Designing a minibinder against a YwqK family antitoxin

The chemical problem at this site was to cover a sheet of tyrosines and small hydrophobic side chains interspersed with arginines and acidic residues. Tyrosine offers both a ring to pack against and a hydroxyl for hydrogen bonding, while a charged group gives up water on burial and needs a partner in return. The target was a bacterial antitoxin of the YwqK family, and the binder was a 91-residue miniprotein.

Target sequence: MSPDPHTGMIEYADGSKVWYRDGQLHREDGPAIEYADGRKEWYRDGQLHREDGPAIEYADGRKEWYRDGQRHREDGPAIEYANGSKVWYRDGQRHREDGPAIEYADGRKEWYRDGQRVQTP

Starting binder sequence: MKIMSEKDYAIMRKLTERVYALLNSGEPLNAEELKKIIEEAKDLIESVEFESEGEIYTVTFIPKDGSGPIAKPDFELTKEQLEVFKKVLGR

Predicted complex (target, then binder):
């Protein structure tokens, strides 16, 4: 019996693996995409999502946190760039109540509330 | 819904690997080399999207539909590298 391309795991020739459920990227107990280069992506019902860590772990060390398809992280930056820069998001918008929402690797900082740049406190 | 074929997957992953190597070569991004790489995958690309987070830039290649976001290349760029991408892509 052939694998069901809408449910189950597909492995590509380079060793990359992709998990589907009912035609959507999905995996409950790990990343739904494991690329051969080490990049990993977590999906729930076709949307980037991970509660206990970054939903994308890039091969170069960049990390992104998602909840239900939107960049979001309550306890830290939602993007940690490979160059060391960090960006805070709430529900898909740049936002940080207790500090700058962008911290550049070179020390520069920018403040945002609900996606809008604001003055420093 | 179609799963991305082995052939198409390989092309998209090769695009990702080659662009990444150019961006991290330690040399200025070569527009002609970048153009060649993109041309080899162009039939699989629906669109290219640029995003900035202040002065942090990324570019994302959106694959043609039917397979979802699998093998979707995206890259961090310096401002100089962003300008090369825009030049190559006619932006």
């Amino acid at each position: 019996m052939s694998p069901d391309p809408h449910t189950g795991m597909i492995e590509y020739a380079d060793g990359s693996k992709v998990w589907y459920r009912d035609g959507q990227l999905h995996r409950e107990d790990g990343p739904a995409i494991e690329y051969a280069d080490g990049r990993k992506e977590w999906y729930r019902d076709g949307q980037l999502h991970r509660e206990d860590g970054p939903a994308i772990e890039y091969a170069d060390g960049r990390k992104e946190w998602y909840r239900d398809g939107q960049r979001h992280r309550e306890d830290g930056p939602a993007i940690e760039y490979a160059n060391g820069s960090k960006v805070w998001y709430r529900d898909g918008q740049r936002h940080r109540e207790d500090g700058p929402a962008i911290e550049y690797a070179d020390g520069r900082k920018e403040w945002y509330r609900d996606g809008q740049r604001v003055q420093t406190p | 819904m179609k799963i991305m074929s082995e052939k198409d997957y390989a092309i998209m992953r090769k695009l990702t690997e080659r662009v990444y190597a150019l961006l991290n070569s330690g040399e200025p991004l070569n527009a002609e080399e970048l153009k060649k790489i993109i041309e080899e995958a162009k039939d699989l690309i629906e669109s290219v999207e640029f995003e900035s987070e202040g002065e942090i830039y990324t570019v994302t290649f959106i694959p043609k539909d039917g397979s979802g976001p699998i093998a979707k290349p995206d890259f961090e760029l310096t401002k100089e590298q962003l300008e090369v991408f825009k030049k190559v892509l006619g932006r």

Every structure and every effect on binding described here came from computation, not experiment. Each design was made from, and compared with, the best one so far, called the parent sequence.

Introducing p.Arg13Gln and p.Ile56Leu together raised predicted binding. In the binder's first helix, Gln13 still lay against target Tyr35 but gave up the arginine's salt bridge to Asp37. On the second strand, Leu56 touched target Tyr81, Ser85 and Tyr104, as isoleucine had. Binder Lys72 gained a backbone hydrogen bond to target Arg39, while binder Asp74 lost its bonds to Arg39 and Tyr58. Neither swap could be credited alone, and both entered the parent sequence.

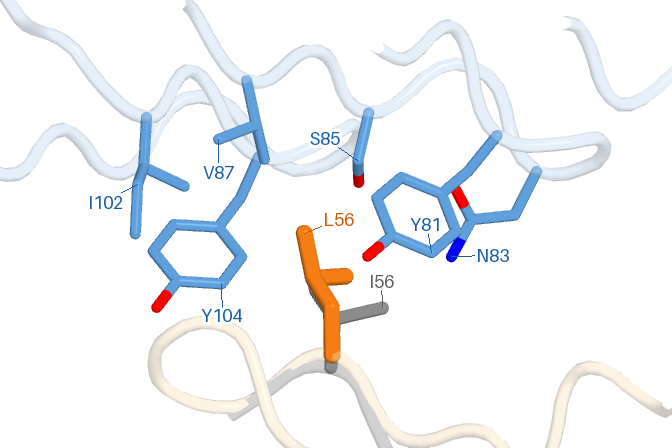
The p.Ile56Leu swap near target Tyr81, Ser85 and Tyr104, with the old side chain in gray, the new one in orange and target residues in blue. The close-ups each come from a single predicted structure, whose polar contacts are dashed; the text counts only contacts that most of the models share.

Adding p.Glu6Val and p.Phe75Ala made predicted binding much weaker. Glu6, in the first helix, had rested on target Tyr12 and Ala13 and hydrogen-bonded to the Ala13 backbone, which a valine side chain cannot do. Phe75, on the third strand, had only grazed target Arg62, though it may have supported the binder's fold. The complex could not be modelled reliably, so the cause stayed open.

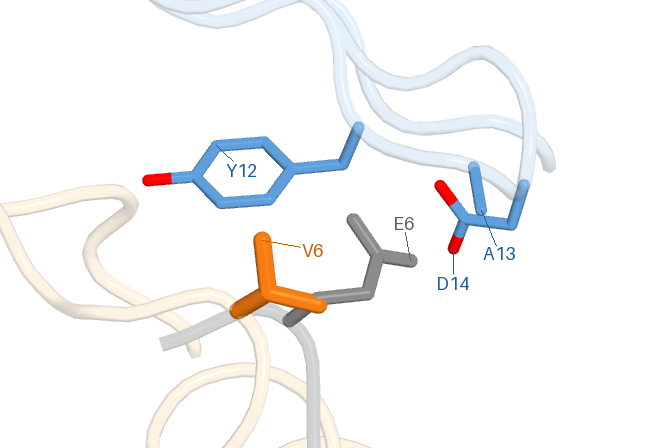
The p.Glu6Val swap beside target Tyr12, Ala13 and Asp14.

The p.Glu55Lys swap sharply lowered predicted binding. This binder loop residue kept its backbone hydrogen bond and packing with target Tyr104, but its salt bridge to Arg108 became a meeting of positive charges. That repulsion probably outweighed any relief from removing an acid near target Glu110.

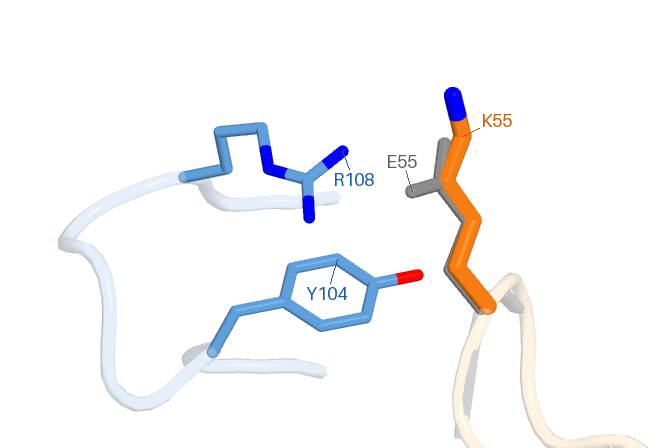
The p.Glu55Lys swap beside target Tyr104 and Arg108.

Swapping in p.Glu53Asp gave a stronger binder in the prediction. On the first strand, glutamate had bridged to target Arg71 and Arg94 and hydrogen-bonded to Tyr89. Aspartate let go of Arg71, kept the other partners, and added a hydrogen bond to Tyr81 and packing against Val87. Binder Ser52 also gained a backbone hydrogen bond to target Arg94. The shorter acid seemed to fit better among the tyrosines, and it joined the parent sequence.

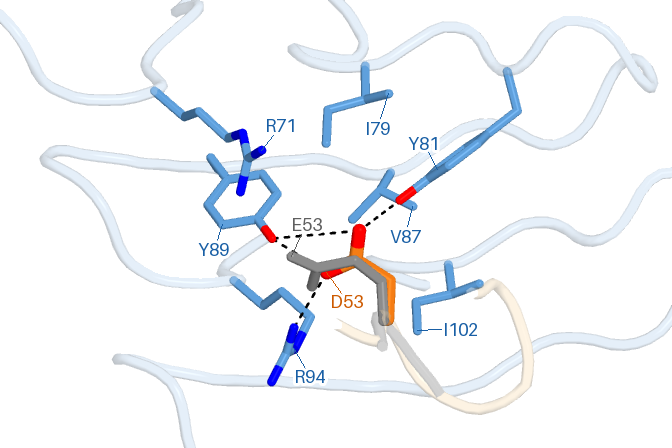
The p.Glu53Asp swap among target Arg71, Tyr81, Val87, Tyr89 and Arg94.

With p.Glu6Asp and p.Asp53Thr, the binder was expected to hold the target more loosely. Asp6 kept the hydrogen bond to the target's Ala13 backbone but no longer packed against that residue. Thr53 touched target Val87, Arg94 and Ile102, without the salt bridge or the bonds to the tyrosines. Either swap could have contributed.

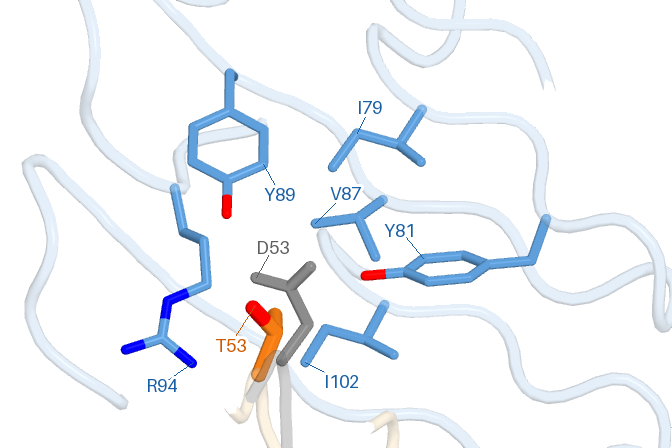
The p.Asp53Thr swap among target Tyr81, Val87, Tyr89, Arg94 and Ile102.

Introducing p.Gly54Trp and p.Glu55Phe greatly reduced predicted binding. The binder's loop glycine had scarcely met the target, whereas tryptophan reached Tyr81, Val87 and Tyr104. Phe55 still lay on target Tyr104 but lost the backbone hydrogen bond and the Arg108 salt bridge. Aromatic packing apparently did not repay those losses, and replacing glycine may also have strained the turn.

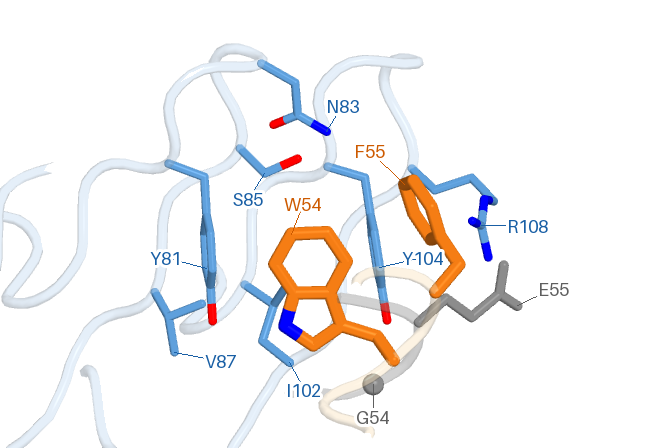
The p.Gly54Trp and p.Glu55Phe swaps near target Tyr81, Val87, Tyr104 and Arg108.

Adding p.Glu76Gln made modelled binding far weaker. Glu76, on the binder's third strand, had sat near the like charge of target Asp60, but it also contacted Arg62, Tyr81 and Ala82 and hydrogen-bonded to the Ala82 backbone. Of these contacts, glutamine kept only Tyr81. An amide accepts hydrogen bonds less strongly than a carboxylate, so removing the repulsion may have cost a more valuable attachment.

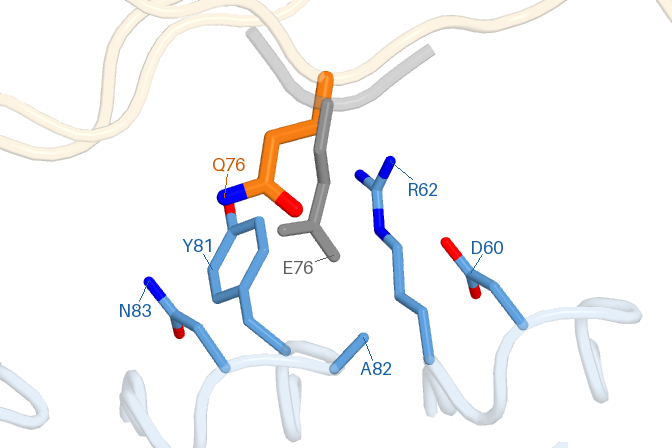
The p.Glu76Gln swap near target Asp60, Arg62, Tyr81 and Ala82.

The pair p.Tyr9Arg and p.Glu76Asn lowered predicted binding steeply. In the binder's first helix, Arg9 kept the hydrogen bond to target Ser16 and gained a salt bridge to Asp14, but lost the tyrosine's packing on Ser16 and Tyr35. Asn76 hydrogen-bonded to target Arg62 and lost Ala82. The new polar contacts did not appear to compensate, although the two effects could not be separated.

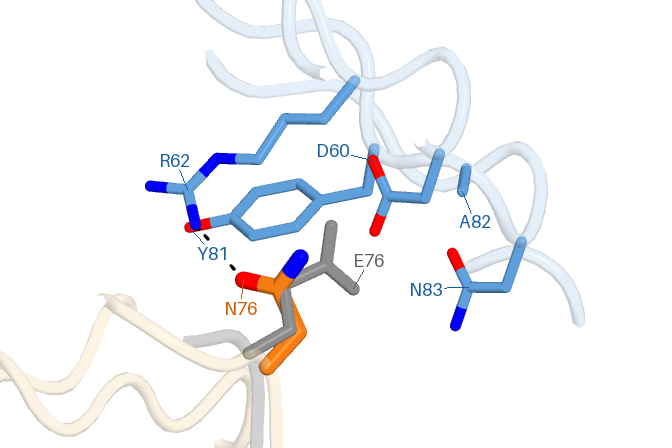
The p.Glu76Asn swap near target Asp60, Arg62, Tyr81 and Ala82.

Swapping in p.Leu56Phe left a much weaker binder in the model. The ring touched the same target residues as leucine, Tyr81, Ser85 and Tyr104. However, binder Asp74 lost its salt bridge to target Arg62, and binder Glu76 lost its bond to the Ala82 backbone. The extra bulk may have displaced the neighbouring strand.

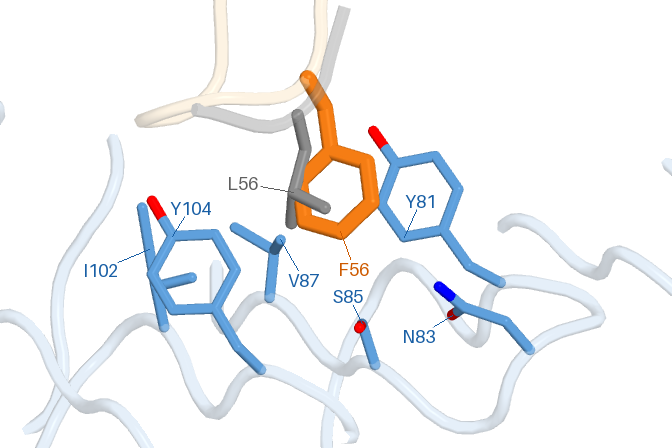
The p.Leu56Phe swap among target Tyr81, Ser85 and Tyr104.

With p.Asp53Lys and p.Glu55Met, the binder was predicted to bind far more loosely. It shifted on the target, and Lys53 left the Tyr81, Tyr89 and Arg94 site for target Tyr58 and Glu64, close to the like charges of Arg62 and Arg71. Met55 packed around target Tyr81 and Tyr104 with no salt bridge to Arg108. Removing both acids probably unseated this part of the binder.

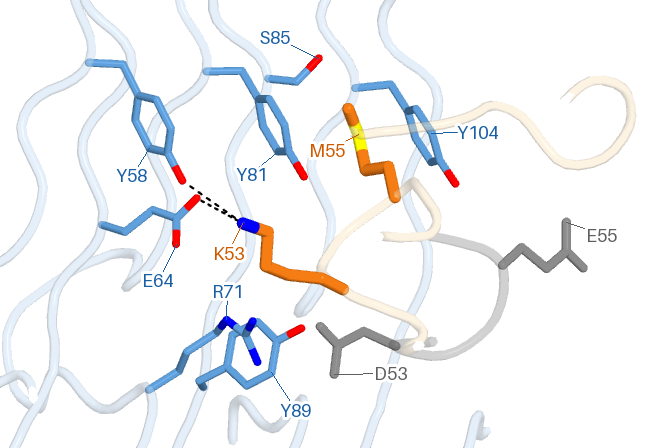
The p.Asp53Lys and p.Glu55Met swaps near target Tyr58, Glu64, Arg71, Tyr81 and Tyr104, with the old binder laid onto the new pose.

Introducing p.Ser52Gln lowered computed binding. This first-strand binder residue met target Arg94 through a backbone hydrogen bond both before and after the swap, so the contacts did not explain the decline.

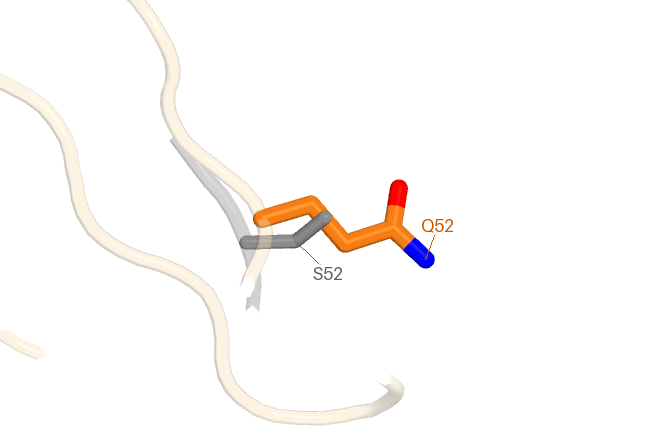
The p.Ser52Gln swap, with no target residue close enough to be drawn.

Adding p.Glu6Asp alone made predicted binding much weaker. This time binder Asp6 only brushed target Tyr12 and lost the bond to the Ala13 backbone, suggesting that it was too short to hold that site reliably. The same swap had cost less alongside p.Asp53Thr, when the bond survived, so that earlier decline could not be assigned to threonine.

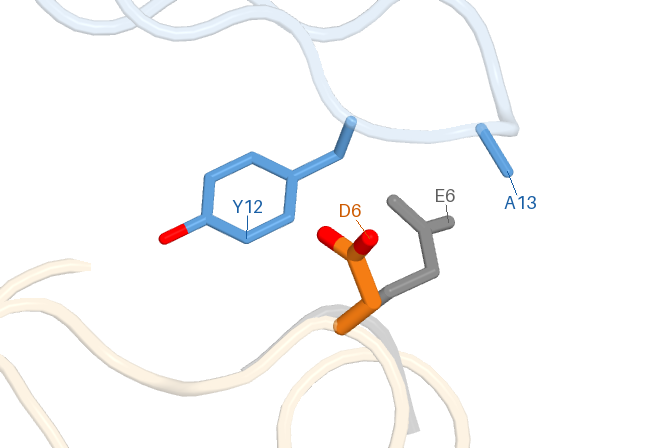
The p.Glu6Asp swap beside target Tyr12 and Ala13.

The p.Glu6Arg swap caused a large fall in predicted binding. Arginine made only glancing contact with target Glu11 and Tyr12, and binder Ala71 lost its backbone bond to target Tyr35. Length alone was evidently insufficient, perhaps because arginine cannot accept a hydrogen bond as glutamate can.

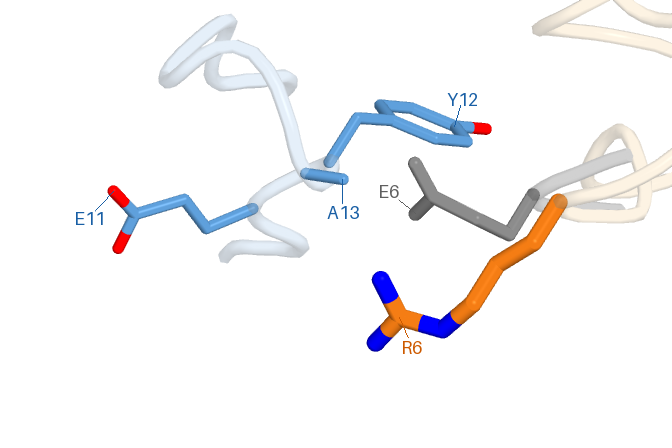
The p.Glu6Arg swap beside target Glu11, Tyr12 and Ala13.

Swapping in p.Asp74Ser produced a stronger predicted binder. On the third strand, serine kept the packing against target Tyr58 and replaced the salt bridge to Arg62 with side-chain and backbone hydrogen bonds to that arginine. Binder Tyr20 also regained contact with target Asp60. A small neutral group may have allowed a closer approach at less cost in lost water. The swap entered the parent sequence.

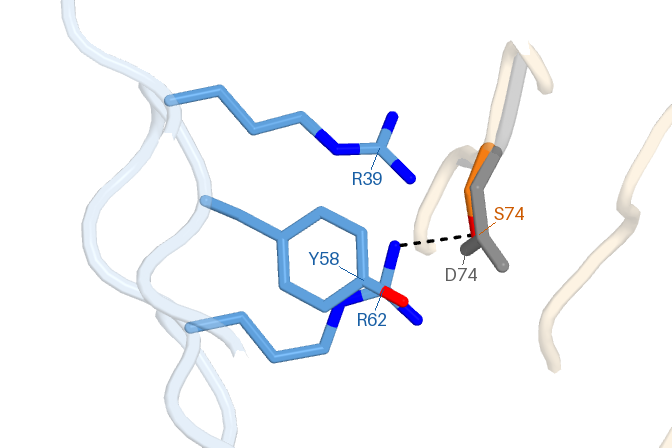
The p.Asp74Ser swap near target Arg39, Tyr58 and Arg62.

With p.Glu76Asp, the binder was computed to bind more loosely. Aspartate formed a salt bridge with target Arg62 but lost Ala82 while remaining near Asp60, and binder Ser74 lost its hydrogen bonds to Arg62. Every replacement at binder position 76 had broken the Ala82 contact, suggesting that both glutamate's reach and its charge mattered.

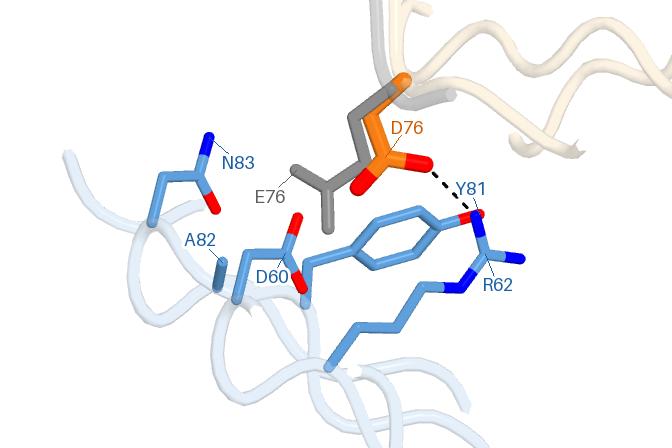
The p.Glu76Asp swap near target Asp60, Arg62, Tyr81 and Ala82.

Introducing p.Ile70Lys and p.Phe75Tyr greatly lowered predicted binding. Binder loop residue Ile70 had nestled among target Tyr12, Val18, Leu25 and Ile33, whereas lysine made only a backbone hydrogen bond to Tyr35. Binder Tyr75 grazed target Arg62 just as phenylalanine had. Lost hydrophobic packing was the likelier cause, though neither swap was tried alone.

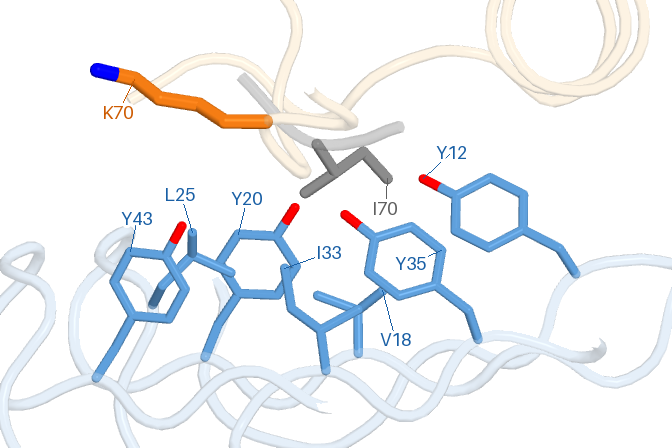
The p.Ile70Lys swap near target Tyr12, Val18, Leu25, Ile33 and Tyr35.

The best design overall carried p.Arg13Gln, p.Glu53Asp, p.Ile56Leu and p.Asp74Ser. It was predicted to bind far better than the starting sequence, with a confidently modelled interface.

Final binder sequence: MKIMSEKDYAIMQKLTERVYALLNSGEPLNAEELKKIIEEAKDLIESVEFESDGELYTVTFIPKDGSGPIAKPSFELTKEQLEVFKKVLGR

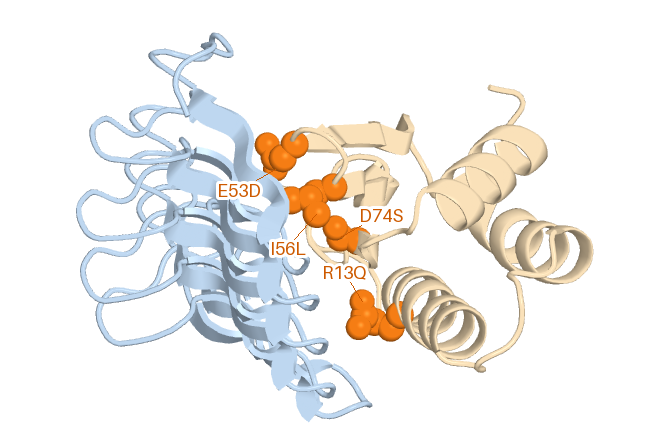
The whole final complex, with the target in pale blue, the binder in pale orange and side chains that differ from the start as orange spheres.

The predictions favored binder acids of particular lengths: glutamate at 6 for the target's Ala13 backbone, aspartate at 53 for Tyr81, Tyr89 and Arg94, glutamate at 55 for Arg108, and glutamate at 76 for the Ala82 backbone. At binder position 74 they preferred a small hydroxyl beside target Arg62, and at 56 an aliphatic side chain against target Tyr81 and Tyr104. Paired swaps gave more tentative support to binder Tyr9 on target Tyr12 and Tyr35, Ile70 in the hydrophobic patch, and Gly54 in the turn. The changes to avoid, by these predictions, were reversing the charge of those acids, shortening the glutamates at 6 and 76, enlarging Ser52 to glutamine, and adding aromatic bulk at binder positions 54 to 56.